Interviewer: The target is a RinA-family phage transcriptional activator from Bacillota.

Target sequence: MNYYKATEKFLYNYKPLKISIKNMESELEELEPIGVSAINYENEKTGITYKINKIVENEAIDLISKKELLKDRIEKTKRLVNRIERALETLNDSERKIIEKRYFEAKQWWQIAHAVRYSEFWCREIRKQAVNKIAVSLFGVDVLENDVVAN

Starting binder: QSVEALIESADPTAAWIGRQFAHGPGAKALREELAEESGEEESEEEEEEDLIDFLRLLFKLLQ

Folding the sequences together gives this model.
């Protein structure tokens, strides 16, 4: 489909995704519970005690489920970030620098041109080539059989 | 969104990640980039179609 636009979405969101991982890892650490150990009450009273223990057990089950969801989010988000990082390794130095300045640092084209000592036009052409290389790295042969050029 | 509903049913984590792309700061930056490059903004139908394409690709990458 539109692999070029999809690749740009991945690039613009690379830093937010890395920050999201750090935030989720901190959240996971904050969920380390004292509630599970609290389930070990020795109350053998009928009726009310059973209902209280069931509520505490349900809260522990909910916490475990929340931790597993969070772990899955971290793992899949890391997998995506790693794929982007591996794709960036296919770039030469000029391509890498232009991608980093444009998509990760939000620099304007005149700033990028000064930094790499190319015209703004040539920086945009190099950026297009770099995005196409990243798209091929992310999506493989399907990109080569479809139009990758920005529509 | 029927595509988002289908992805949510099959892989809730992938759907959650897709929502970060749809509503995050990168989505705003991309819209500004496309307007700058073309001189014309995409219609709402084109943006929705591009988002659906993106979600399909994201789901494939996370398999």
């Amino acid at each position: 489909m539109n692999y070029y636009k999809a690749t740009e979405k991945f690039l613009y969101n690379y830093k937010p995704l890395k920050i999201s991982i750090k935030n989720m890892e901190s959240e996971l650490e904050e969920l380390e519970p004292i509630g599970v150990s609290a389930i070990n009450y020795e109350n053998e009273k009928t009726g009310i005690t059973y209902k209280i223990n069931k509520i505490v057990e349900n809260e522990a089950i909910d916490l475990i489920s929340k931790k597993e969801l969070l772990k899955d989010r971290i793992e899949k988000t890391k997998r995506l970030v790693n794929r982007i990082e591996r794709a960036l390794e296919t770039l030469n130095d000029s391509e890498r620098k232009i991608i980093e300045k444009r998509y990760f640092e939000a620099k304007q084209w005149w700033q990028i041109a000064h930094a790499v000592r190319y015209s703004e036009f040539w920086c945009r052409e190099i950026r297009k080539q770099a995005v196409n290389k990243i798209a091929v790295s992310l999506f493989g042969v399907d990109v080569l059989e479809n139009d990758v050029v920005a529509n | 969104q029927s595509v988002e509903a289908l992805i949510e049913s099959a892989d809730p984590t992938a759907a959650w990640i897709g929502r970060q792309f749809a509503h995050g700061p990168g989505a705003k930056a991309l819209r500004e980039e496309l307007a700058e490059e073309s001189g014309e903004e995409e219609s709402e139908e084109e943006e929705e179609e591009d988002l659906i394409d993106f979600l399909r690709l994201l789901f494939k990458l996370l398999q």

Designer: Every structure and binding outcome here is computed, not measured.

Interviewer: What is the expected outcome of A29L in the binder?

Designer: Probably unchanged binding. Alanine in helix 3 already rests against target Y12, and the larger leucine finds no additional partner. The starting design remains the baseline.

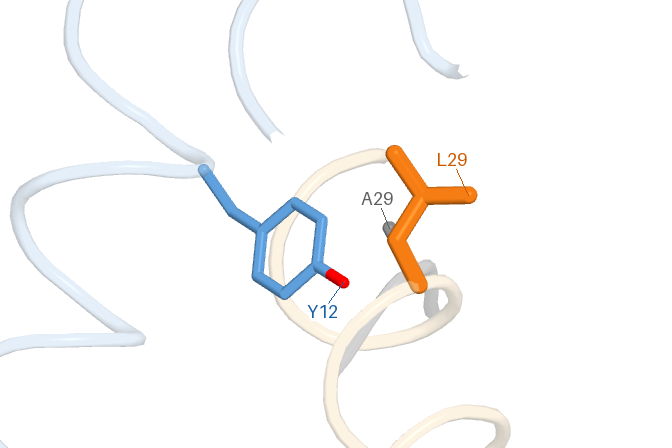
A29L beside target Y12, with the old side chain gray, the new one orange and target residues blue. Each close-up shows one of several predicted models, with close polar atoms joined by dashes; only those that persist from model to model count as bonds in the text.

Interviewer: Does K60G make the association less stable?

Designer: No, predicted stability is about the same. Neither lysine nor glycine at this helix 4 position holds a steady contact with the target. The baseline stays.

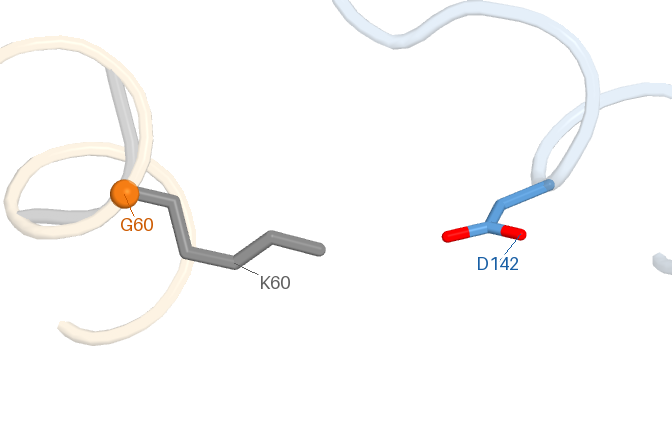
K60G with target D142.

Interviewer: Assume I17D is introduced. Is binding predicted to drop?

Designer: Yes, it is. Isoleucine in helix 2 lies against target K76, whereas aspartate has no lasting contact, and binder F21 loses target K9, F10 and L80. Nonpolar packing seems to matter more here than an opposite charge. We keep isoleucine.

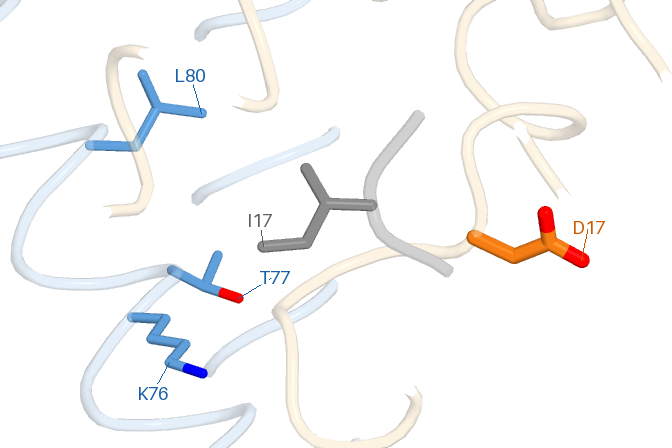
I17D with target K76, T77 and L80.

Interviewer: Could L51Q weaken the interaction?

Designer: Unlikely; it is predicted to strengthen it. Leucine in helix 4 has no steady partner, while glutamine's amide hydrogen-bonds to target K9, which plausibly explains the gain. This becomes the baseline.

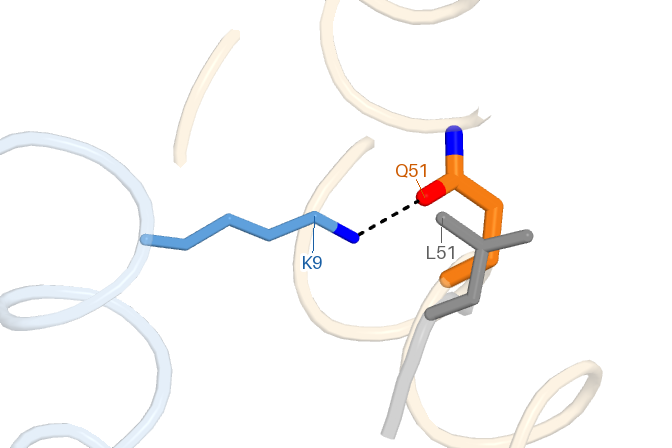
L51Q with target K9.

Interviewer: Is it true that F21H+A29K+F54I+R56K would leave binding unaffected?

Designer: Yes, essentially, in the prediction. Histidine at 21 keeps target F10 and N13 but gives up K9, L17 and L80. Isoleucine at 54 still covers target A6, K9 and F10, and the new lysines keep their predecessors' partners. Binder Q51 loses its hydrogen bond. Individual effects could cancel, and the baseline stays.

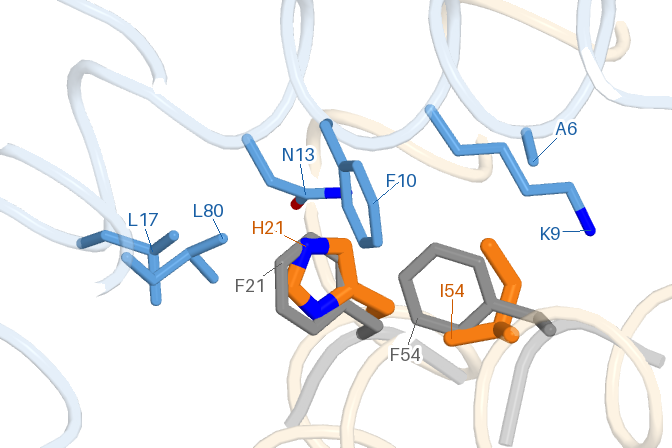
F21H and F54I with target A6, K9, F10, N13, L17 and L80.

Interviewer: Should I prioritize T13Q+A27Y+D53R+F54E?

Designer: No, predicted binding falls sharply, and the model cannot place the binder reliably. Glutamate at 54 would put a charge where phenylalanine covers target A6 and F10. That is a plausible cause, but no single change can be blamed. All are dropped.

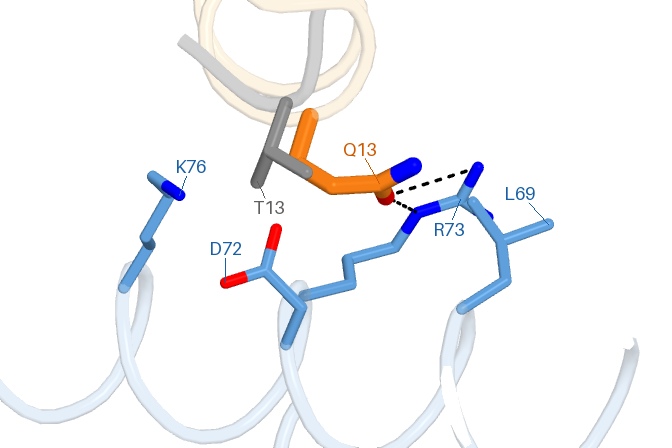
T13Q with target L69, D72, R73 and K76.

Interviewer: What is the expected outcome of L57M?

Designer: Probably little difference. In helix 4, methionine keeps leucine's contacts with target Y3 and F139 and trades M1 for A6. Either nonpolar chain seems to fit, so leucine stays.

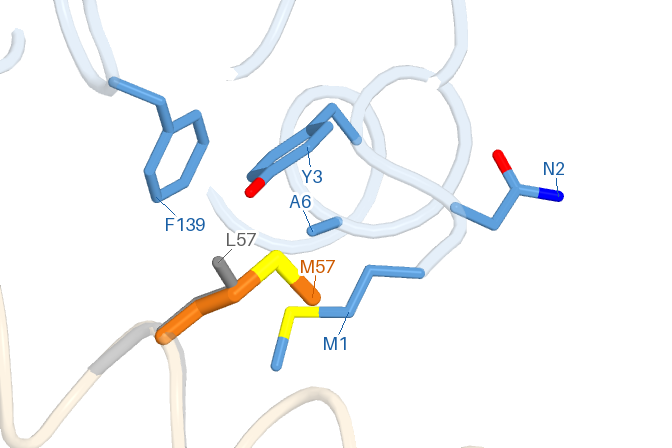
L57M with target M1, Y3, A6 and F139.

Interviewer: Does T13A make the association less stable?

Designer: No, the modelled association becomes more stable. Alanine gives up threonine's hydrogen bond to target D72 but still sits against D72, R73 and K76. Binder P12, W16 and I17 gain target L69, S20 and T77, respectively, suggesting that a smaller residue lets helix 2 settle closer. This is the new baseline.

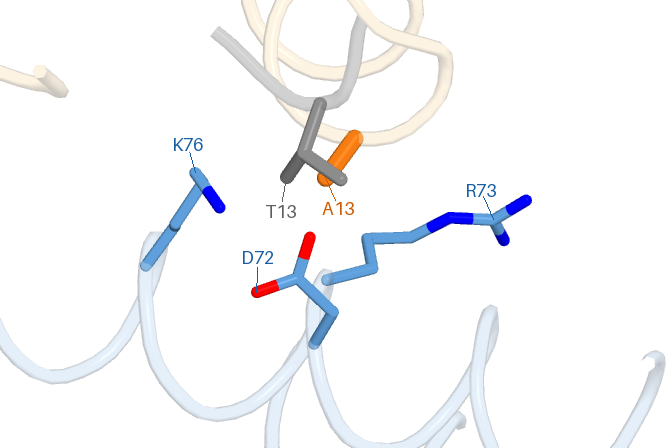
T13A with target D72, R73 and K76.

Interviewer: Assume L34F is introduced. Is binding predicted to drop?

Designer: Yes. Leucine in helix 3 packs against target K5, which phenylalanine only grazes, and binder P12 and W16 lose their recent gains. The ring may fit poorly among its present neighbors. The baseline stays.

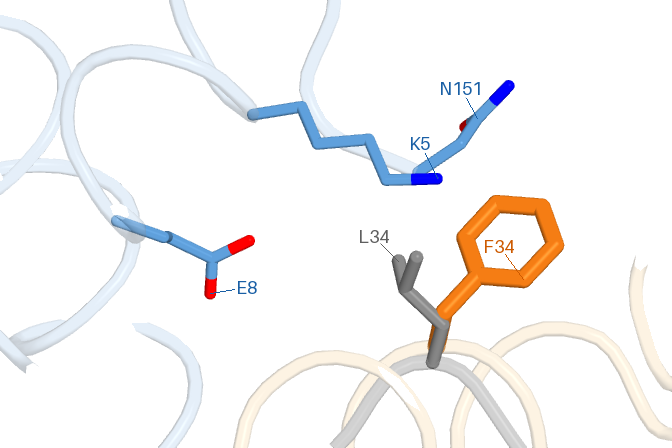
L34F with target K5, E8 and N151.

Interviewer: Could A13P+F21R+A29M+L57E weaken the interaction?

Designer: Yes, the prediction is much weaker, with no dependable binding arrangement. Proline can disrupt a helix, and charges replace binder F21 and L57, which cover nonpolar target residues such as F10 and F139. Any of these might contribute, and none is kept.

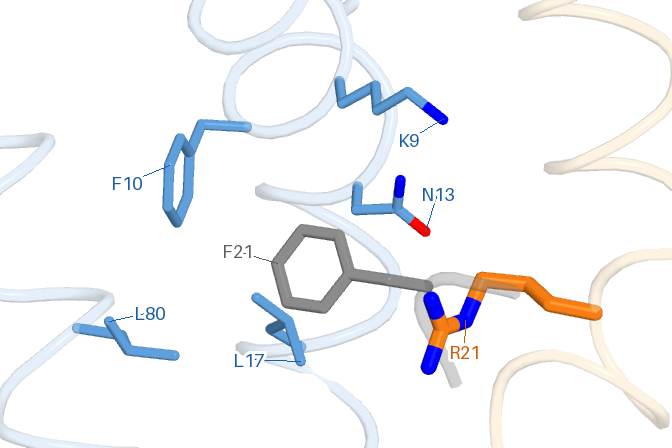
F21R laid onto the earlier design's pose, with target K9, F10, N13, L17 and L80.

Interviewer: Is it true that I17T would leave binding unaffected?

Designer: No, predicted binding drops steeply. Threonine hydrogen-bonds to target T77 but loses isoleucine's packing against K76 and T77. As with aspartate, a polar group appears a poor substitute, so isoleucine stays.

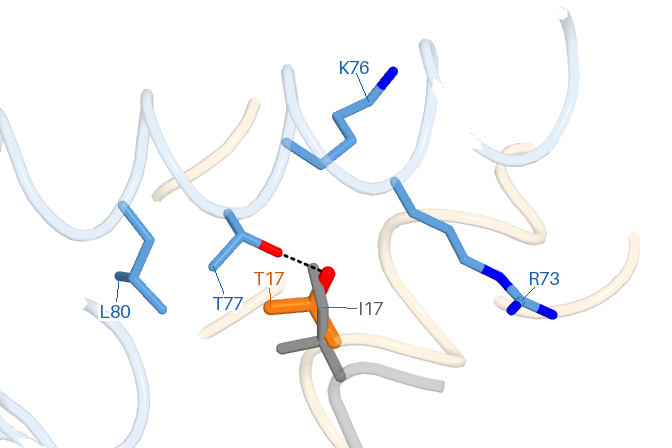
I17T with target R73, K76, T77 and L80.

Interviewer: Should I prioritize A29N?

Designer: No, expected binding falls. Asparagine still touches target Y12, so the local contact doesn't explain it. Binder A13, W16 and L58 lose contacts, and asparagine's low helix preference may unsettle the fold. We keep alanine.

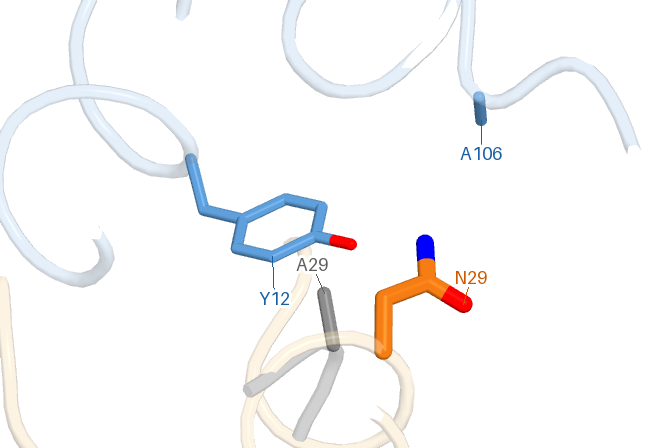
A29N with target Y12 and A106.

Interviewer: What is the expected outcome of E36L?

Designer: Probably greatly diminished binding. Glutamate in helix 3 forms salt bridges with target R102 and R124, while leucine finds no steady partner. This basic patch appears to need an acid, and glutamate stays.

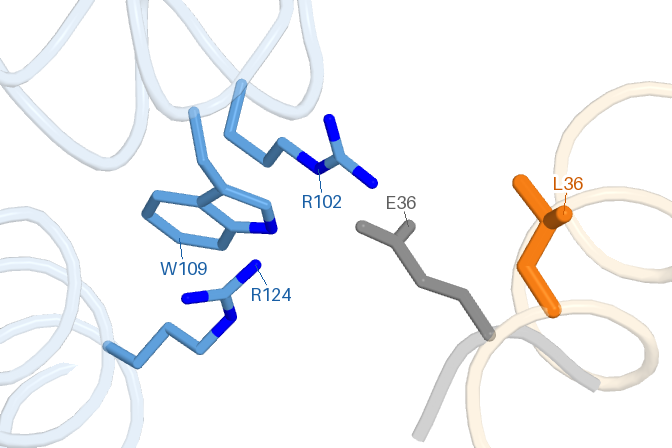
E36L with target R102, W109 and R124.

Interviewer: Does L30S+E33G make the association less stable?

Designer: No, it is predicted to become more stable. Serine at 30 keeps target Y12 but releases E8 and K9. Glycine at 33 gives up a hydrogen bond to target Y12 and salt bridges to R102 and R127, but also removes a negative charge near target E8. Binder E37 now reaches target R102 and W109. Less repulsion and more room along helix 3 may help, though neither change is isolated. Both enter the baseline.

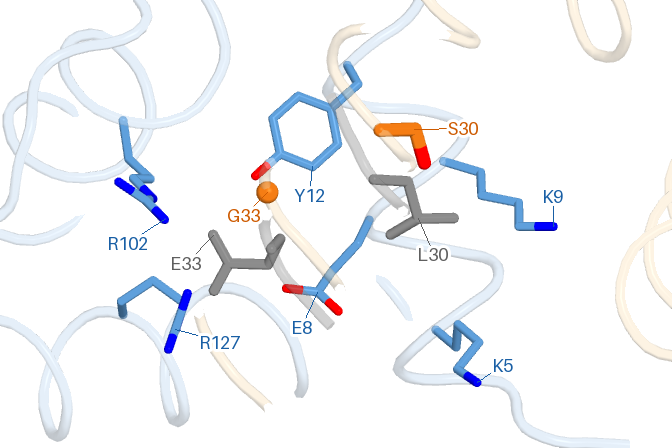
L30S and E33G with target K5, E8, K9, Y12, R102 and R127.

Interviewer: Assume I17M is introduced. Is binding predicted to drop?

Designer: Yes, even though methionine retains target K76 and T77 and adds L80. Contacts alone don't explain that. Considering aspartate and threonine too, the site seems to prefer isoleucine's branched, wholly nonpolar shape, which we keep.

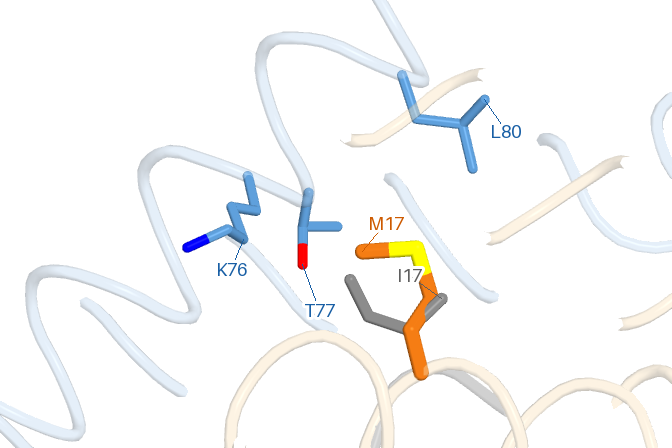
I17M with target K76, T77 and L80.

Interviewer: Could E8A+A14D+L34F+S38R weaken the interaction?

Designer: Unlikely; the model has it strengthening. Aspartate at 14 forms a salt bridge with target K76, which alanine only brushes. Phenylalanine at 34 now packs against target K5, E8 and K9, where leucine makes little contact, perhaps because the smaller residues at 30 and 33 leave room. Position 8 has no steady contact either way, and arginine at 38 brings a like charge near target K5. The credit can't be divided, and the whole set is carried forward.

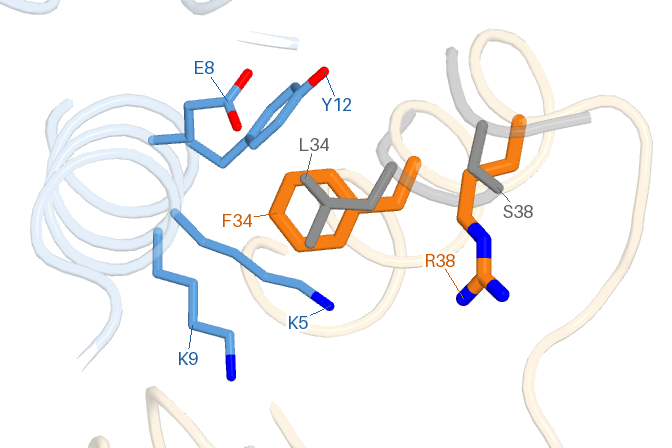
L34F and S38R with target K5, E8, K9 and Y12.

Interviewer: Which design is best overall?

Designer: That one, carrying E8A+T13A+A14D+L30S+E33G+L34F+S38R+L51Q. It is predicted to bind far better than the start, with a confidently modelled interface.

Final binder: QSVEALIASADPADAWIGRQFAHGPGAKASREGFAEERGEEESEEEEEEDQIDFLRLLFKLLQ

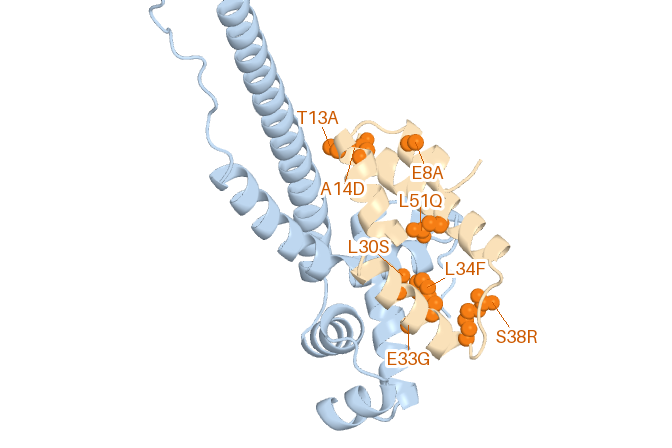
The final complex, with the target pale blue, the binder pale orange and side chains that differ from the start as orange spheres.

Interviewer: What does this target want from a binder?

Designer: The predictions favor a nonpolar center, with binder F21, F54, L57, L58 and L61 covering the surface around target F10 and F139. Along helix 2, they favor a small alanine at 13 and isoleucine at 17, with W16 against target M24 and R73.

Around that center, they favor partners for the target's basic residues: binder E36 and E37 for target R102, binder D11 and D14 for target K76, and binder D50 and Q51 for target K9. The support is clearest for E36 and Q51, each changed alone. Small residues at 30 and 33 are favored as a pair, and phenylalanine at 34 only alongside other changes.

They argue against removing the acid at 36, asparagine at 29, and aspartate, threonine or methionine at 17. Charges at 21, 54 or 57 also look risky, though that evidence comes only from combined changes.